The target is a DUF1311 domain-containing protein from Salipiger sp. IMCC34102.

Target sequence: MVTSAAAQEVACSDPQTQTDMNICAAEAAARADDLLNAEWRVTQSFAKARGLGEVLLEAQRAWLGFRDAQCAAEAARYDGGSLQPLVHANCIERLTLRRTDDLRQFREP

Starting nanobody, numbered sequentially along the chain: QVQLQESGGGLVQAGGSLRLSCAVSGIIFSTQAFYWYRQAPGKQRELVAIILSQGIAAYADSAKGRFTISRDNTKNTVYLQMDNLKPEDTAVYYCNAREDGASYWGQGTQVTVSS

Here is the predicted structure of the unmutated complex.
């Protein structure tokens, strides 16, 4: 039996340093983006089948602009501090998960 | 199929700089986070840096202040700028992406820092 060598990973259930907290928040935001991308593929297909593809795409583009601006603003409250990247990534995760849910609801009767 | 191809490694003297590149295909680049890892001889592969789709970056302690991760969405390329290199930075550097729970790796590029 061959023991596989795993990459050294940060323990995100209980991060011990600001560095680890920032890494874990970035990982969580990346997972939220992955979920949004998967939901977008399904909801965009639903919208296109109903002649709503362009309208929904316009909404998604506006939402992306809003998310990025809002999270930059929230992070700016901590400008120059070690908390700025954490706050930024947490905001991205939060808004992205909410949008994923809104897209799912778009497909509901 | 997701493909990652690292380049830009080589031999450099301590104190020098290198810029690594990772060319990406088979995934929607603009919506994806990317990672740099490295593996020194006899050591486990370790995280160096993360860059999110909108450009937010996080760094391991070994990279802070010396390395900068960046991305160019028009070239579907991720970069790692490495400054003030030290012999302990000698490693194979890997680009990584994750999609739908799967992890994709490049072949790696060797960085060797001589004293």
């Amino acid at each position: 039996m061959v023991t596989s060598a795993a990459a050294q990973e940060v323990a995100c259930s209980d991060p011990q340093t600001q560095t680890d907290m920032n890494i874990c928040a970035a990982e969580a935001a990346a997972r939220a983006d992955d979920l949004l991308n998967a939901e977008w593929r399904v909801t965009q297909s639903f919208a296109k089948a109903r002649g709503l593809g362009e309208v929904l795409l316009e909404a998604q583009r506006a939402w992306l602009g809003f998310r990025d601006a809002q999270c930059a603003a929230e992070a700016a409250r901590y400008d120059g501090g070690s908390l700025q990247p954490l706050v930024h990534a947490n905001c991205i995760e939060r808004l992205t998960l909410r949008r994923t849910d809104d897209l799912r609801q778009f497909r509901e009767p | 199929q997701v493909q990652l191809q690292e380049s830009g490694g080589g031999l450099v003297q301590a104190g020098g700089s290198l810029r690594l590149s990772c060319a990406v295909s088979g995934i929607i680049f603009s919506t994806q986070a990317f990672y740099w890892y490295r593996q020194a001889p006899g050591k486990q592969r370790e995280l160096v840096a993360i860059i999110l789709s909108q450009g937010i970056a996080a760094y391991a302690d070994s990279a802070k202040g010396r390395f900068t991760i960046s991305r160019d969405n028009t070239k579907n390329t991720v970069y790692l700028q490495m400054d003030n290199l030290k012999p302990e930075d000698t490693a194979v550097y890997y680009c990584n992406a994750r999609e739908d729970g799967a992890s994709y790796w490049g072949q790696g590029t060797q960085v060797t820092v001589s004293s």

All structures and binding changes here come from computer prediction, with nothing measured at the bench.

Q: What does Y35F+L52F do to the starting design, our first baseline?

A: The predicted effect is strongly negative, and no reliable binding pose emerges. In the baseline, Tyr35 in CDR1 rests against the target's Glu27, and Leu52 in CDR2 against its Ala26 and Ala30. Those alanines leave a shallow helical surface that may suit leucine better than a rigid ring, though the lost tyrosine hydroxyl could also matter.

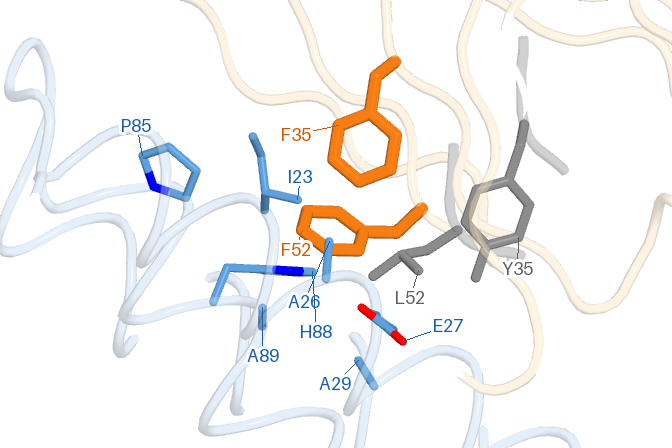
L52F and Y35F near target Ala26, Glu27 and Ala29, with old side chains gray, new ones orange and target residues blue. Only one of the repeated predictions is pictured each time, with dashes for its possible hydrogen bonds; some don't hold up in repeat predictions, and the text doesn't count them.

Q: How does I56Y+D100N fare?

A: Its predicted effect is heavily negative, with no dependable pose. Ile56 in CDR2 lies against the target's His88, while Asp100 in CDR3 forms a salt bridge with its Arg41. Tyrosine adds bulk and asparagine removes the charge; either could be responsible.

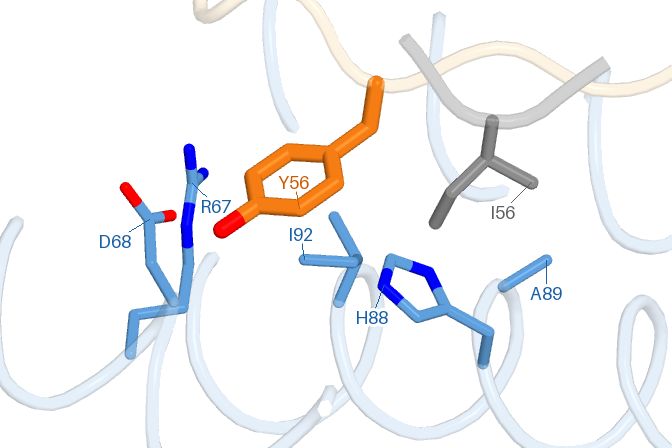
I56Y near target His88, Ala89 and Ile92.

Q: What about two aromatic replacements, I50W+D100Y?

A: The predicted effect is sharply negative, and the placement is uncertain. Ile50 in CDR2 sits on the target's Ala26 and Glu27, where tryptophan may be too large. Tyrosine at binder position 100 also gives up the salt bridge.

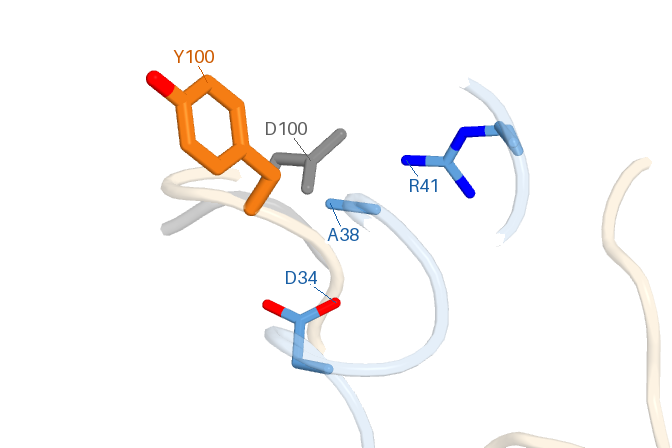
D100Y near target Asp34 and Arg41, overlaid on the baseline pose.

Q: What happens with L52E+E99Y?

A: This candidate has a strongly negative predicted effect and no trustworthy pose. Glutamate would put a charge where Leu52 covers two target alanines, whose methyl groups cannot compensate for the water it sheds. Glu99 in CDR3 only grazes the target's Asp34 and Arg41, so its part is unclear.

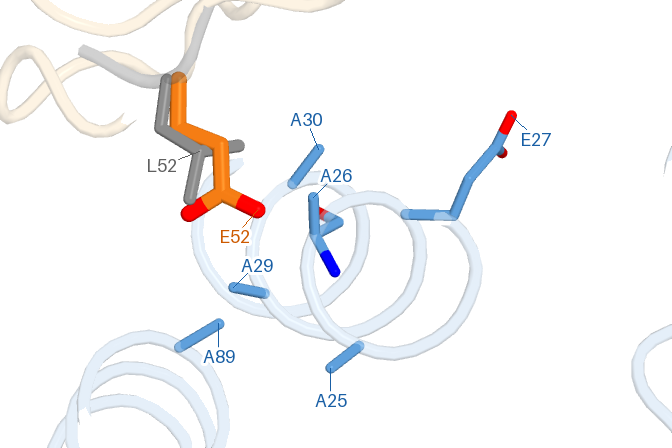
L52E near target Ala26 and Ala30, overlaid on the baseline pose.

Q: How does I50Y+D100Y compare with the baseline?

A: The predicted effect is very negative, without a settled pose. Tyrosine is smaller than tryptophan but still bulkier than the binder's Ile50. Since D100Y is present again, crowding near the target's Ala26 cannot be separated from losing the charge pair with its Arg41.

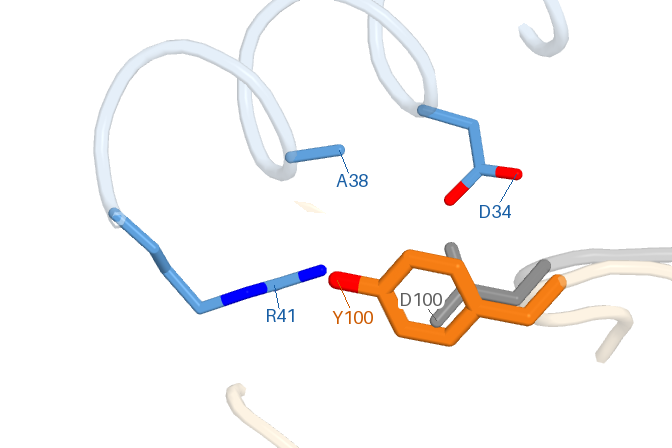
D100Y beside target Asp34, Ala38 and Arg41, superimposed on the baseline pose.

Q: What comes of Q54H+I56Q in CDR2?

A: A large negative effect is predicted, and the complex cannot be placed reliably. Gln54 contacts the target's Ile92 and Ile56 its His88. A rigid imidazole and a long polar side chain may fit this stretch of helix less well.

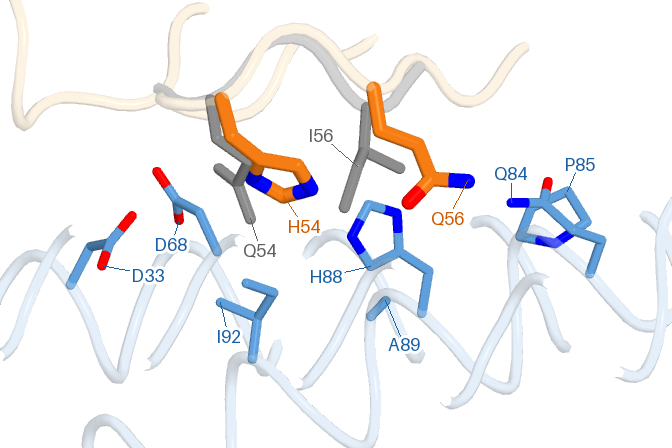
Q54H and I56Q near target His88 and Ile92.

Q: And I50F+Y59R?

A: The predicted effect is strongly negative, leaving no credible pose. Tyr59 in CDR2 only brushes the target's Thr19 and Ile23, whereas Ile50 is directly involved in packing. A third aromatic at binder position 50 suggests limited room there, although none is tested alone.

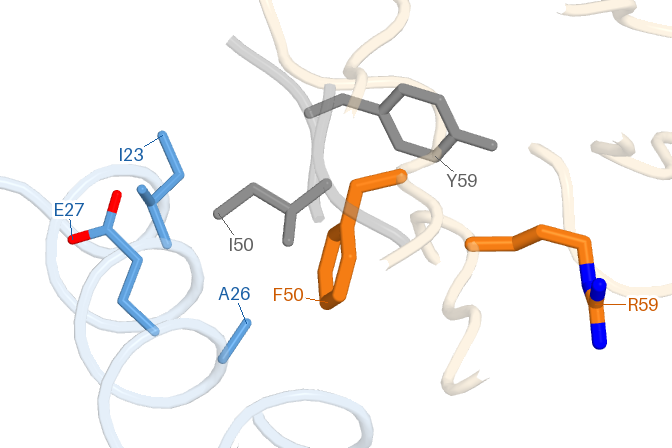
I50F and Y59R, with target Ile23, Ala26 and Glu27.

Q: What does T31D+A58V do?

A: Its predicted effect is steeply negative, with no convincing pose. Thr31 in CDR1 hydrogen-bonds to the target's Asn37 through both backbone and side chain, and aspartate lacks its hydroxyl donor. Valine also enlarges Ala58 in CDR2, which touches the target's Ile23.

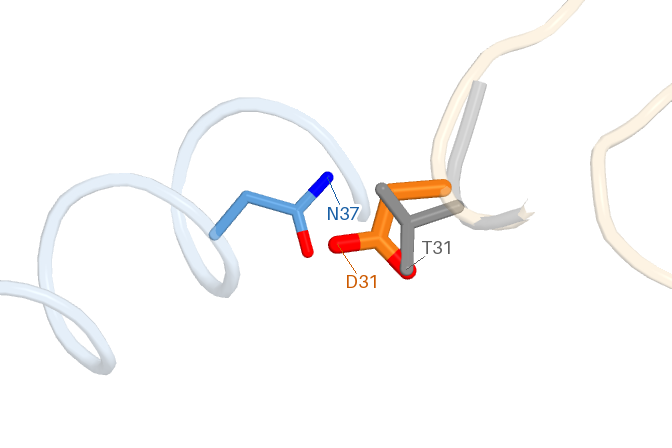
T31D beside target Asn37, overlaid on the baseline pose.

Q: How does Y59T+G101N turn out?

A: The predicted effect is strongly negative, and the pose is unresolved. Tyr59 hardly meets the target, and Gly101 in CDR3 only skims its Asp34, so contacts explain little. Glycine may permit a loop shape that other residues disfavor.

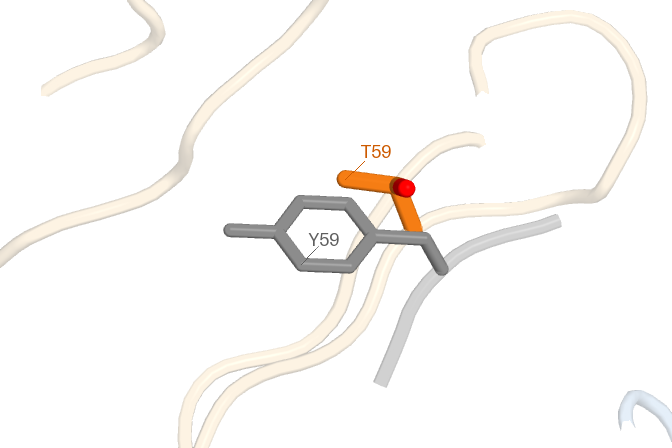
Y59T overlaid on the baseline pose, with no target residue close enough to draw.

Q: What is the result of Q54A+A58V?

A: The predicted effect is plainly positive, and this candidate becomes the baseline. Val58 reaches the target's Asn22 and Ala26 as well as Ile23, plausibly filling space that alanine left open. Ala54 makes only glancing contact with the target's Arg67, Asp68 and Ile92. Nearby, Leu52 gains packing against the target's Ala29 and Ala89, and the binder's Ser53 gains a hydrogen bond to its Arg67.

Trimming one side chain and enlarging another may seat CDR2 more snugly, but neither earns sole credit. The result also casts suspicion on T31D in the earlier pairing with A58V.

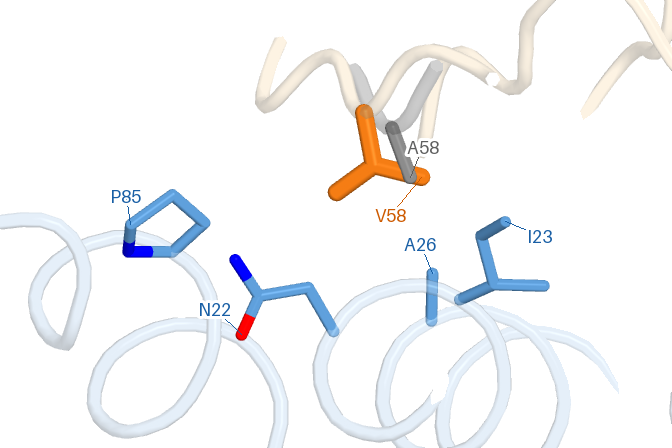
A58V among target Asn22, Ile23, Ala26 and Pro85.

Q: On this baseline, what does L52F+G101A do?

A: The predicted effect is heavily negative, with no reliable pose. Leu52 now nestles among the target's Ala26, Ala29, Ala30 and Ala89, and Gly101 makes a backbone hydrogen bond to its Asp34. A ring could crowd the first site, and a methyl group could distort the second.

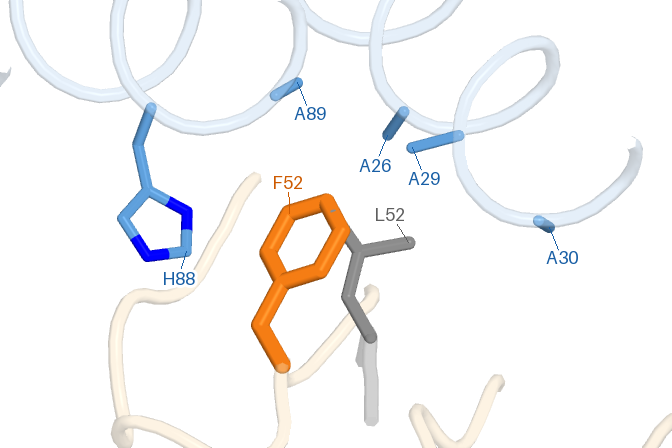
L52F among target Ala26, Ala29, Ala30 and Ala89.

Q: What follows from I56N+R98K?

A: The predicted effect is neutral, so the baseline stays. Asn56 packs against the target's His88 as isoleucine does. In CDR3, Lys98 loses arginine's salt bridge to the target's Glu27 and merely grazes its Asp34. The binder also loses Asp100's salt bridge and Gly101's hydrogen bond, while Ile50 picks up the target's Ile23. These polar links may be less essential than they look.

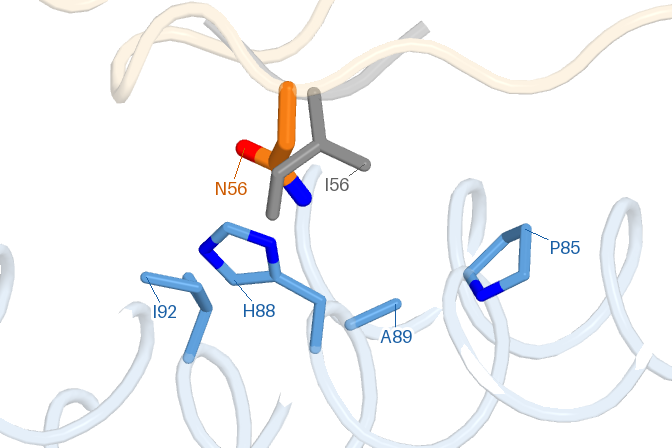
I56N near target Pro85, His88 and Ile92.

Q: How does L52P+D100E perform?

A: Here the predicted effect is clearly negative. Pro52 scarcely reaches the target's Ala26 and leaves the other alanines uncovered. Glu100 keeps the salt bridge to the target's Arg41 and the backbone bond to its Asp34, so proline is the likelier cause. The binder gains some packing elsewhere, but Val58 loses the target's Ala26 and Gly101 loses its hydrogen bond.

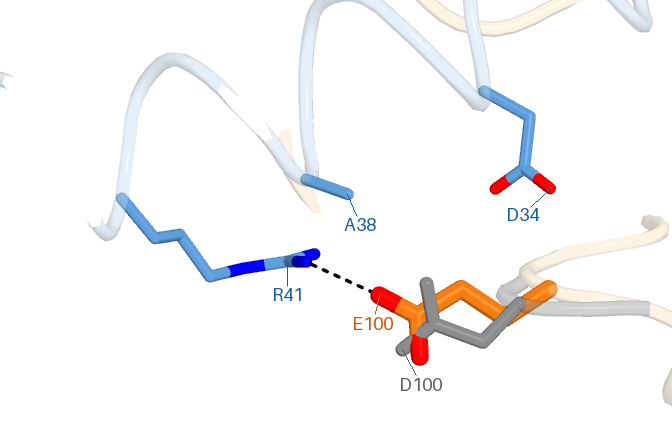
D100E near target Asp34, Ala38 and Arg41.

Q: What about Y35V+A54T?

A: A strongly negative effect is predicted. Tyr35 lightly touches the target's Glu27 and Ala30, whereas Val35 makes no lasting contact. Thr54 packs against the target's His88 and Ile92, yet Leu52 loses its Ala30 and Arg98 loses its Glu27. The added bulk or the missing ring may shift the binder, so a new local contact need not help overall.

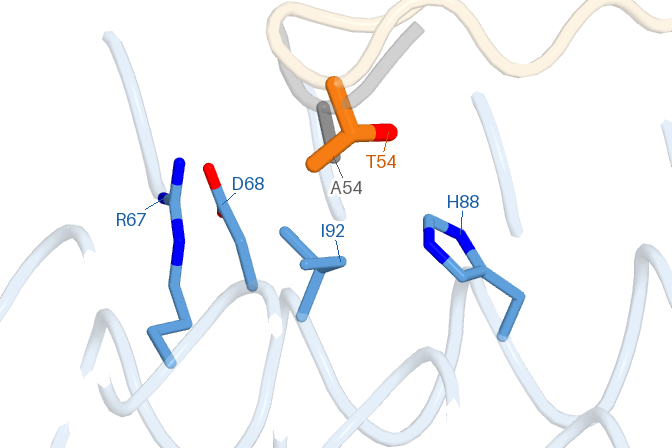
A54T near target Asp68, His88 and Ile92.

Q: What happens with L52F+D100S?

A: The predicted effect is sharply negative, and no dependable pose remains. Serine cannot replace Asp100's charge opposite the target's Arg41. Phenylalanine at binder position 52 has now accompanied three different replacements with the same result, suggesting a poor fit on the target's alanine patch.

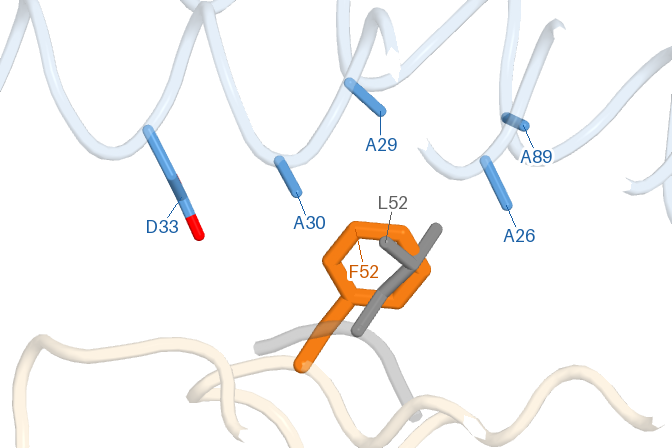
L52F near target Ala26, Ala30 and Asp33.

Q: And Y35N+L52W?

A: This pair's predicted effect is very negative, with the placement again uncertain. Tryptophan would need even more room than phenylalanine on the alanine patch. Asparagine removes the ring of the binder's Tyr35, which might support neighboring side chains despite its faint target contact.

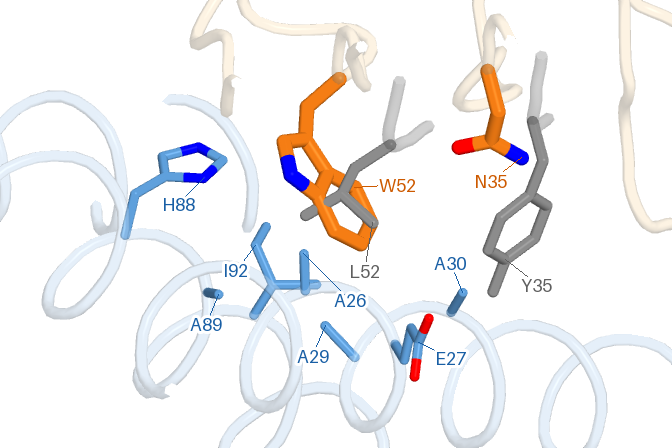
L52W and Y35N near target Ala26, Glu27, Ala30 and Ala89.

Q: What does A54D+G101H do?

A: The predicted effect is strongly negative. Asp54 hydrogen-bonds to the target's His88 but sits close to its Asp68, where like charges probably repel. His101 loses glycine's backbone bond to the target's Asp34, and Leu52 slips off the target's Ala30.

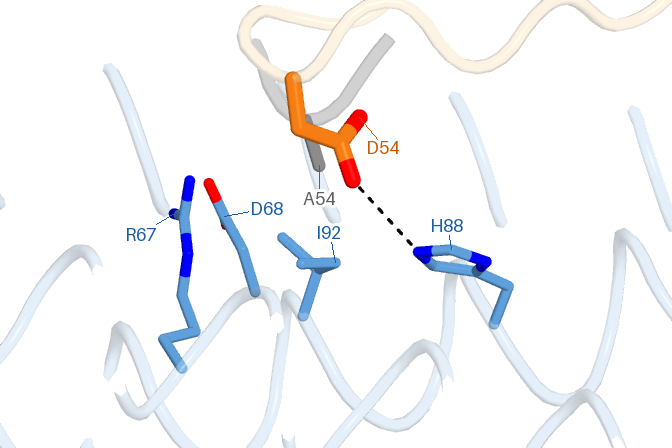
A54D near target Arg67, Asp68 and His88.

Q: How does S53A+E99I fare?

A: Its predicted effect is clearly positive, making it the new baseline. Ser53 in CDR2 gives up hydrogen bonds to the target's Asp33 and Arg67, and alanine just brushes Asp33. Ile99 only skims the target's Asp34, dropping the salt bridge that Glu99 makes with its Arg41 in the previous baseline. Leu52 also loses the target's Ala89. The contacts do not explain the gain, though removing a negative charge near the target's Asp34 might help.

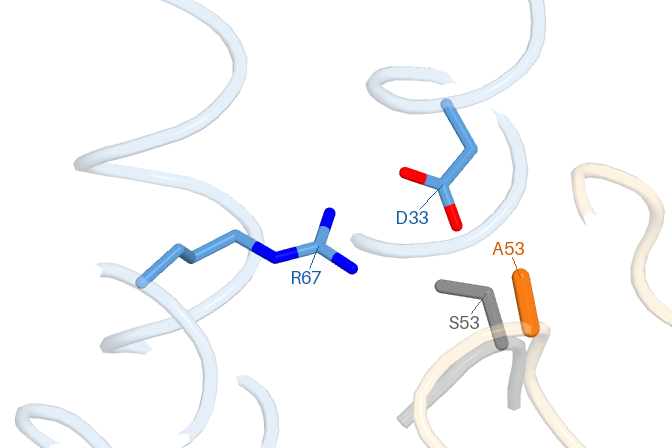
S53A beside target Asp33 and Arg67.

Q: What comes of I56T+V58I?

A: The predicted effect is heavily negative. Thr56 trades packing against the target's His88 for a hydrogen bond to it and a contact with its Pro85. Ile58 keeps valine's partners and also reaches Pro85. Both may be pressing on the same spot, but the contacts give no clear reason.

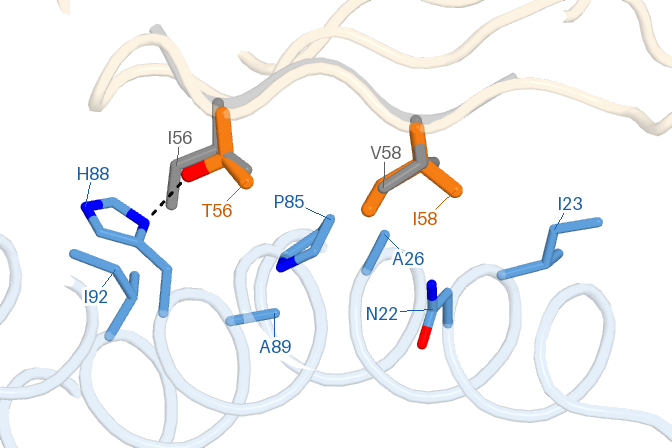
V58I and I56T near target Ile23, Ala26, Pro85 and His88.

The best design carries S53A+Q54A+A58V+E99I, with a confidently modelled interface and far better predicted binding than the start.

Final sequence: QVQLQESGGGLVQAGGSLRLSCAVSGIIFSTQAFYWYRQAPGKQRELVAIILAAGIAVYADSAKGRFTISRDNTKNTVYLQMDNLKPEDTAVYYCNARIDGASYWGQGTQVTVSS

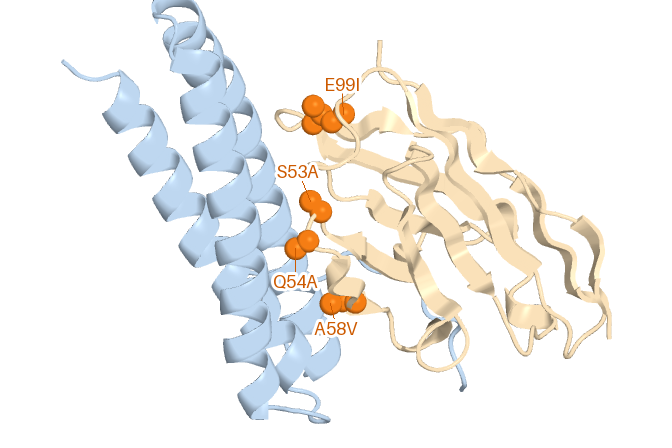
The final complex, with the target pale blue, the binder pale orange and replaced side chains as orange spheres.

For this target, the predictions favor compact nonpolar side chains on its helices. Leu52 covers the target's Ala26, Ala29 and Ala30, while Ile50, Val58 and framework Leu47 cover the surface around its Ile23 and Ala26. The binder's Ala33 also meets the target's Ala30. Alanine suits binder positions 53 and 54, isoleucine suits 99, and position 56 appears to accept isoleucine or asparagine against the target's His88.

Polar contacts surround this core: Thr31 with the target's Asn37, framework Asp61 and Lys64 with its Thr19, Arg98 with its Glu27, Asp100 with its Arg41, and the Asp100 and Gly101 backbones with its Asp34.

The predictions argue against aromatics at binder positions 50 and 52, charge or proline at 52, an acid at 54 near the target's Asp68, a neutral residue at 100, and replacing Tyr35 or Gly101. Because every replacement comes in a pair, these preferences remain inferences.